The target was a bacterial DUF2442 domain-containing protein.

Target sequence: MYRIFSGVVPMPNYLLKLYLRNGSVRFFDVKSYLKKNEFEILKDMSLFNNVCLNKFDEICWKDLNLKIDKEIVISNMY

Starting nanobody, numbered sequentially along its chain: QVQLVETGGGLVQPGGSLRLSCTASGFLSSFPFMTWYRQAPGKQRELVAVIWKEPGRTNYTDSVRGRFTISRDNTKNMVYLQMNSLKPEDTAVYYCNVKFLSSWGQGTQVTVSS

Backbone model:
Amino acid sequence: MYRIFSGVVPMPNYLLKLYLRNGSVRFFDVKSYLKKNEFEILKDMSLFNNVCLNKFDEICWKDLNLKIDKEIVISNMY
Amino acid sequence: QVQLVETGGGLVQPGGSLRLSCTASGFLSSFPFMTWYRQAPGKQRELVAVIWKEPGRTNYTDSVRGRFTISRDNTKNMVYLQMNSLKPEDTAVYYCNVKFLSSWGQGTQVTVSS
Repeated sequence: MYRIFSGVVPMPNYLLKLYLRNGSVRFFDVKSYLKKNEFEILKDMSLFNNVCLNKFDEICWKDLNLKIDKEIVISNMY
Repeated sequence: QVQLVETGGGLVQPGGSLRLSCTASGFLSSFPFMTWYRQAPGKQRELVAVIWKEPGRTNYTDSVRGRFTISRDNTKNMVYLQMNSLKPEDTAVYYCNVKFLSSWGQGTQVTVSS
């Protein structure tokens, strides 16, 4: 199993701080997802802040059954 | 401007049931999701349940899963929260919302006590 992320921390303005297992830090901007109908609920910052990693290295919000594909995050993180 | 009206609250004994209703001034079928929140005195408002526009798509916070059911009736323009097996910790003012409008209704009080 090839895990890339070791942690995720929500930041202001719908940004996610991503800790990688190799020790580096990257950022992922969720704002483009807030335009999608199912993701609009994340505009509530208290819900956005309840973000986690699941066992597949996916960024998820469990209470909302929402997730962002690992490959999409890797391709767009900076 | 969307107006929200919550009804159906009341005083009930532990183990009892209540059904909350929510109406909005717009058509509910046009909103991508609808939610129920609750707020107990001195606590932050918390999500209880969400229903998306897609048929059958719902989710619940862990403390109510299996006891509460969110549903909607687009012909009556209503959203419901069926609350079963009520516990004292469910005591709160319950609010509905659509598309995270900044305005809230007055809510409906649910009190669970013996």

All structures and binding outcomes here were estimated by computation, and none was measured.

The first candidate, Asn59Arg, was predicted to bind less strongly than the starting design. In the binder's CDR2 loop, Asn59 had hydrogen-bonded to the backbone of target Lys62 and Asp63 and rested against Asp63, Leu64 and Asn65. With arginine, the binder could not be placed reliably, perhaps because so long a side chain had no room there.

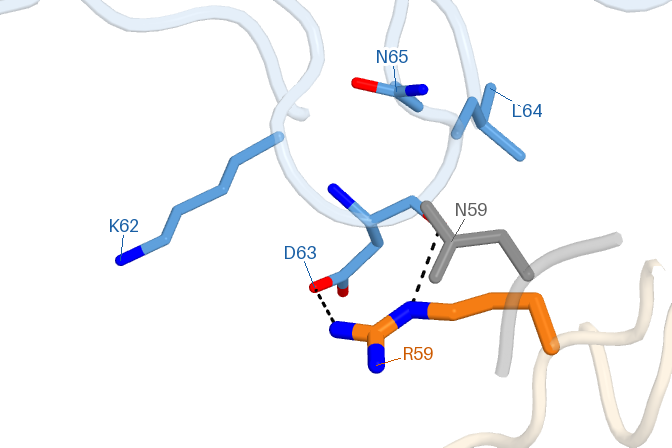
Asn59Arg beside target Lys62, Asp63, Leu64 and Asn65, with the old side chain gray, the new one orange and target residues blue. Each close-up shows one of several predicted models, with close polar atoms joined by dashes; the text counts only contacts that most of the models share.

According to the model, Asn59Gly likely enhanced binding. Glycine gave up the asparagine's hydrogen bonds and only grazed target Asp63, Leu64 and Asn65, but contacts appeared elsewhere. Binder Val50 met target Leu64, binder Tyr60 made a backbone-to-backbone hydrogen bond with target Asp63, and binder Arg65 formed a salt bridge with that same aspartate. Binder Arg57 lost its packing against target Glu38. Removing the side chain may have let the two backbones settle closer together, and this became the best design so far.

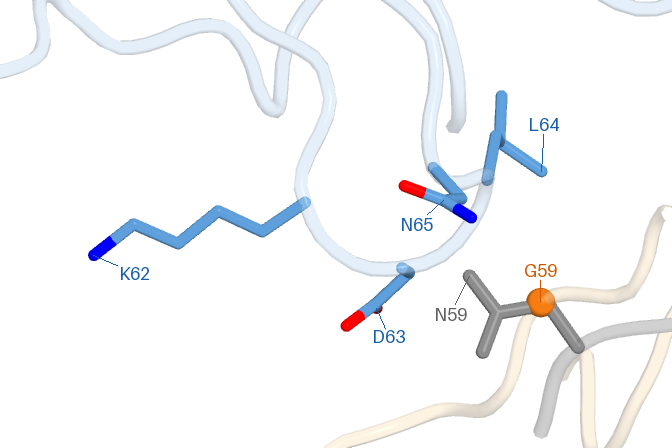
Asn59Gly beside target Lys62, Asp63, Leu64 and Asn65.

Next came Phe33Ile, in CDR1, which badly hurt predicted binding. The phenylalanine ring had lain against Glu40 and Ile41 on a target helix, whereas isoleucine gave no dependable complex. Both residues are hydrophobic, so the ring's shape probably mattered as well.

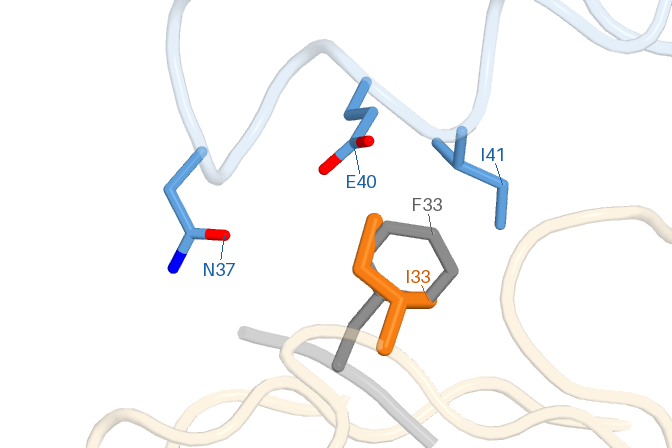
Phe33Ile with target Asn37, Glu40 and Ile41.

The Val50Met candidate was computed to bind far less strongly than the best design so far. Val50, in CDR2, had touched the hydrophobic target residues Ile41 and Leu64. Methionine left the binding arrangement uncertain, and its longer chain may have overfilled a space suited to compact valine.

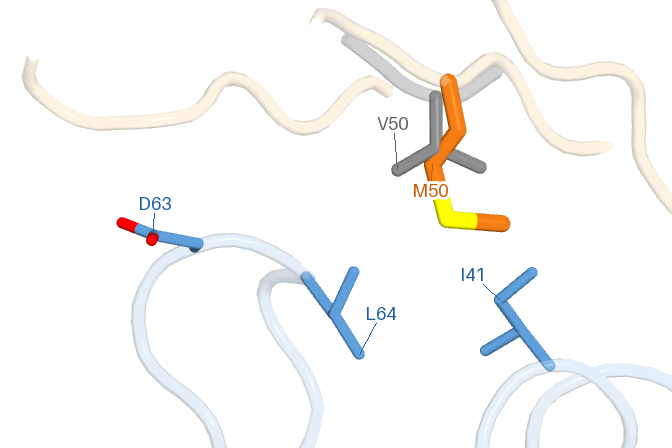
Val50Met with target Ile41, Asp63 and Leu64.

The model indicated that Trp52Lys, also in CDR2, likely diminished binding. Tryptophan had covered target Glu38, Leu64 and Leu66 and hydrogen-bonded to the Glu38 backbone. Lysine bonded instead to the backbone of target Leu64 and Asn65, but kept only the packing against Leu66. The new hydrogen bonds apparently did not make up for losing a broad aromatic surface.

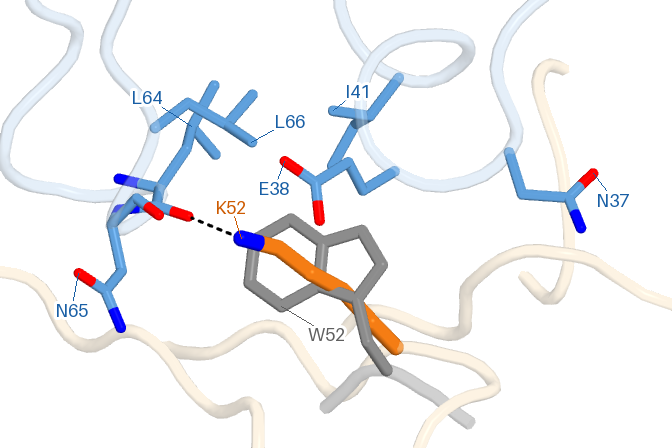
Trp52Lys among target Glu38, Leu64, Asn65 and Leu66.

Arg57Tyr was another CDR2 replacement, and it greatly harmed predicted binding. Arginine had formed a salt bridge with target Glu38 and a hydrogen bond to the backbone of target Asn65. No trustworthy placement emerged with tyrosine, whose neutral ring could not have supplied that charge pairing.

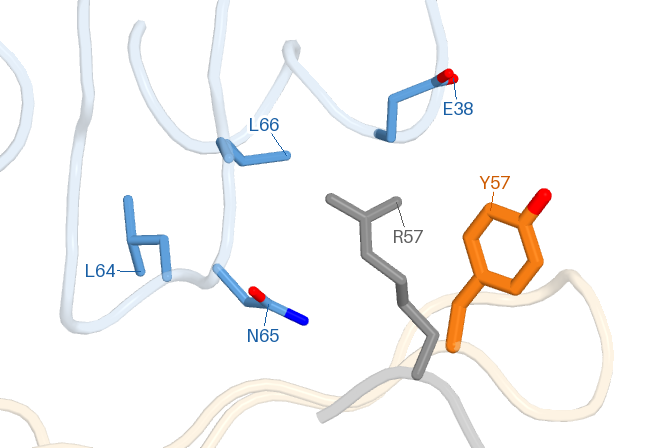
Arg57Tyr near target Glu38, Leu64, Asn65 and Leu66.

With Phe33Val, binding was expected to be far weaker than in the best design so far. The ring's contacts with target Glu40 and Ile41 gave way to an unresolved interface. Valine is branched like isoleucine and smaller still, so it plausibly could not span the same surface.

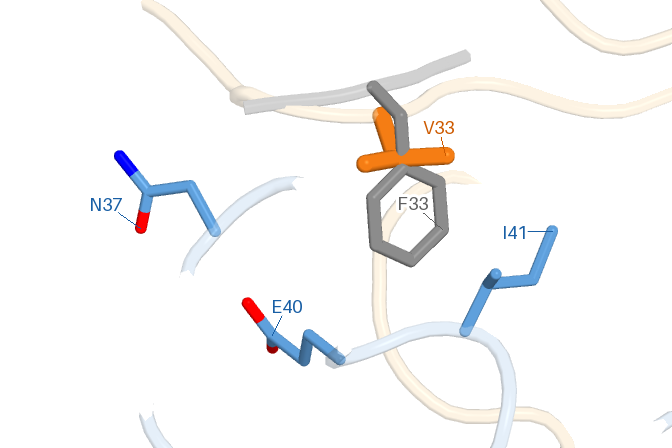
Phe33Val with target Asn37, Glu40 and Ile41.

By the model's estimate, Lys99His in CDR3 likely had little effect on binding. Lysine's salt bridge with target Glu40 was exchanged for a hydrogen bond and packing with the same residue. The two ways of engaging the glutamate seemed roughly equivalent, and Lys99 was retained.

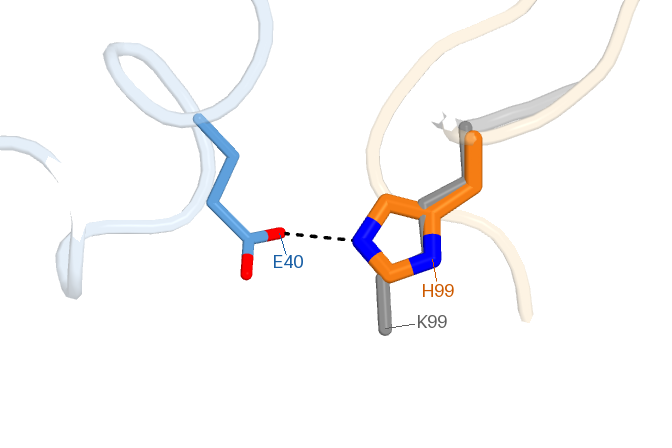
Lys99His next to target Glu40.

Then came Arg57Asn, which hurt predicted binding. Where arginine had reached target Glu38 and the Asn65 backbone, asparagine yielded no reliable complex. Like tyrosine, it can form hydrogen bonds but is uncharged, suggesting that this position depended on arginine's charge, its flexible reach, or both.

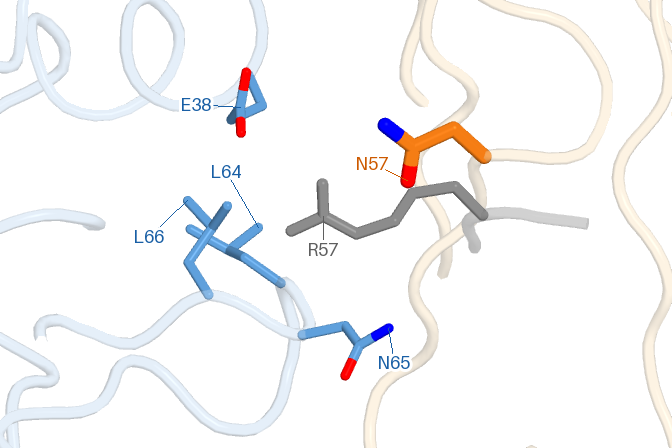
Arg57Asn near target Glu38, Leu64, Asn65 and Leu66.

The Phe33Leu candidate was modelled as binding far less strongly than the best design so far. Phenylalanine had sat against target Glu40 and Ile41, but the leucine version found no convincing position on the target. Leucine branches farther from the backbone than isoleucine or valine, so their branch point was unlikely to be the whole problem.

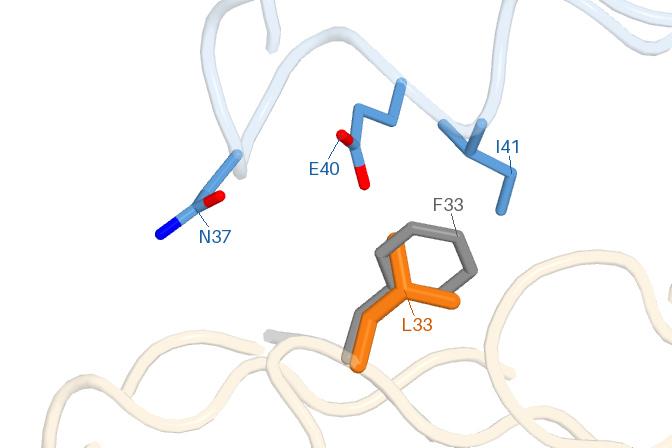
Phe33Leu with target Asn37, Glu40 and Ile41.

From what the model showed, Phe33Pro likely diminished binding by a wide margin. It removed the ring that had met target Glu40 and Ile41, and no clear binding geometry remained. Proline also restricts the backbone and might have distorted CDR1.

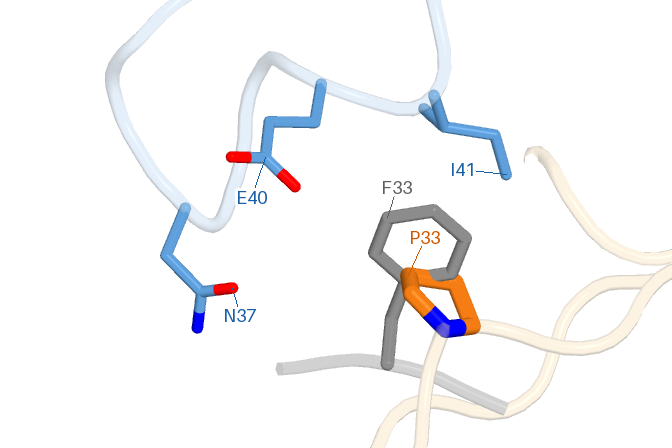
Phe33Pro with target Asn37, Glu40 and Ile41.

As for Phe100His in CDR3, it left predicted binding about the same. Phenylalanine had leaned on target Lys43 and Asp44. Histidine kept only the Lys43 contact, while binder framework residue Leu47 gained one with target Leu64. A smaller, more polar ring seemed acceptable beside these charged residues, but Phe100 stayed.

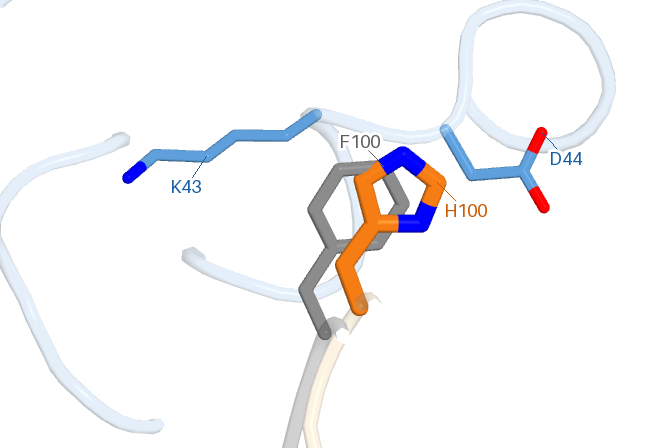
Phe100His beside target Lys43 and Asp44.

The Trp52Tyr candidate was predicted to bind more strongly than the best design so far. Tyrosine preserved the packing against target Glu38, Leu64 and Leu66, and hydrogen-bonded to the backbone of Leu64 in place of Glu38. Lysine had also reached the Leu64 backbone, so the benefit probably lay in combining that bond with aromatic packing. Although binder Glu54 now sat near the like-charged target Glu38, Tyr52 was carried forward with Gly59.

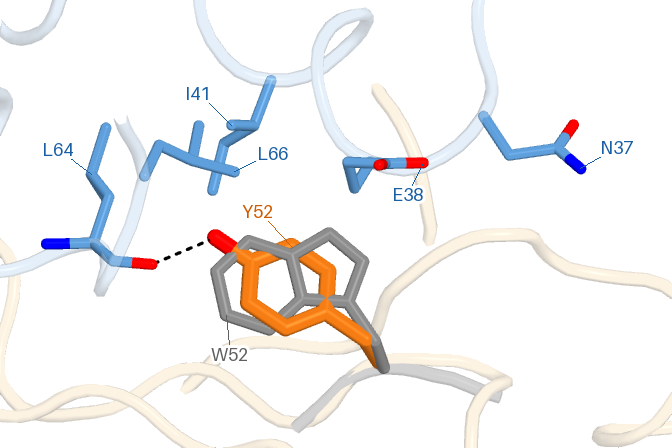
Trp52Tyr among target Glu38, Ile41, Leu64 and Leu66.

Tried again on this new background, Phe33Leu likely weakened binding, according to the model. This time the binder could be placed, but leucine touched target Glu38 instead of Glu40 and Ile41. Binder Val50 also lost target Ile41, while binder Leu101 gained a contact with target Asp44. Poorer coverage of Ile41 may explain the decline.

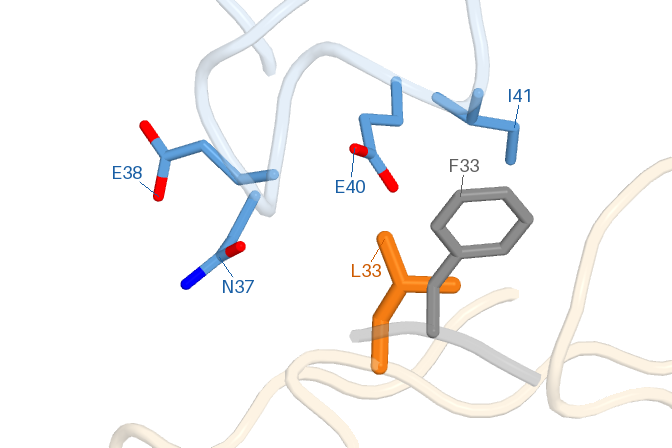
Phe33Leu with target Asn37, Glu38, Glu40 and Ile41.

Phe33Tyr followed, and it helped predicted binding. Tyrosine kept the ring against target Glu40 and Ile41 and added a hydrogen bond to Glu40, although binder Phe100 lost a contact with target Ile41. Unlike the other replacements here, it preserved the aromatic shape, and its hydroxyl presumably suited the neighbouring acid. It joined Tyr52 and Gly59 in the best design so far.

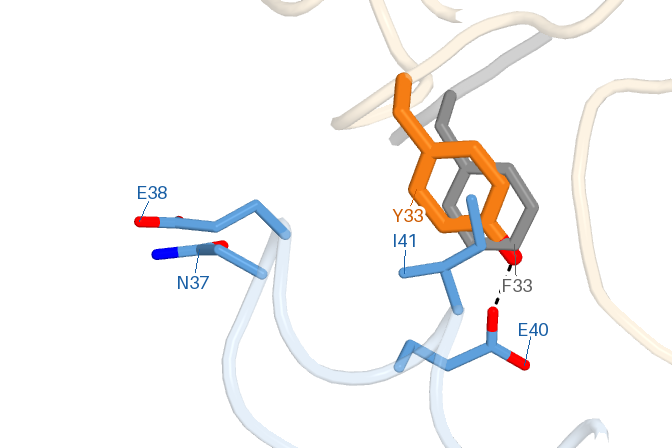
Phe33Tyr with target Asn37, Glu38, Glu40 and Ile41.

With Pro32Ser in CDR1, computed binding was weaker than in the best design so far. Serine touched target Asn37 just as proline had, but the adjacent binder Tyr33 lost its hydrogen bond to target Glu40. Proline's rigidity may have held that tyrosine in position, and Pro32 was kept.

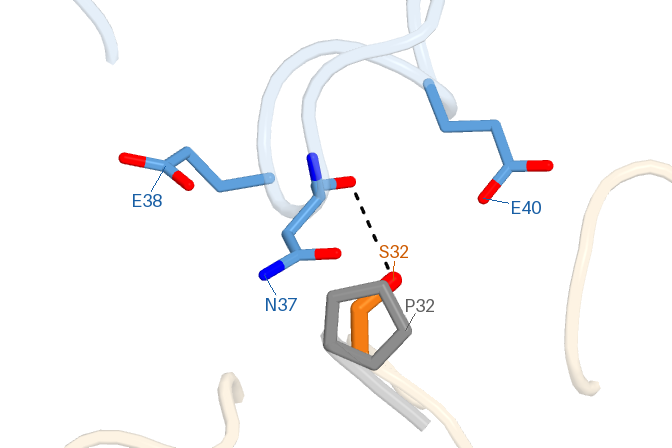
Pro32Ser near target Asn37, Glu38 and Glu40.

The best design overall carried Phe33Tyr, Trp52Tyr and Asn59Gly. It was predicted to bind far better than the starting nanobody, with moderate confidence in the modelled interface.

Final sequence: QVQLVETGGGLVQPGGSLRLSCTASGFLSSFPYMTWYRQAPGKQRELVAVIYKEPGRTGYTDSVRGRFTISRDNTKNMVYLQMNSLKPEDTAVYYCNVKFLSSWGQGTQVTVSS

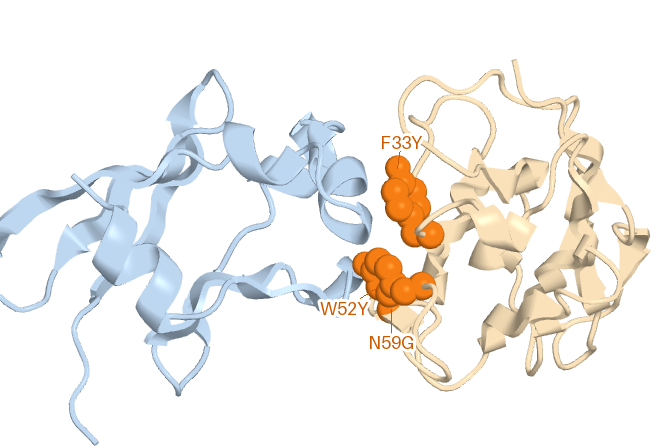
The whole final complex, with the target pale blue, the binder pale orange and side chains that differ from the start as orange spheres.

Taken together, the predictions favored a binder that laid two aromatic rings on this target: one at position 33 against target Glu40 and Ile41, and one at position 52 across target Glu38, Leu64 and Leu66. Tyrosine was the best residue tried at each, combining packing with a hydrogen bond. They also favored arginine at binder position 57 to pair with target Glu38, compact valine at 50 beside target Leu64, and proline at 32. At binder position 59 they preferred glycine, apparently because it let nearby framework residues engage target Asp63.

Binder positions 99 and 100 each tolerated histidine without a predicted gain. The changes the predictions argued against were non-aromatic residues at 33, lysine at 52, neutral tyrosine or asparagine at 57, serine at 32, and longer side chains such as methionine at 50 or arginine at 59.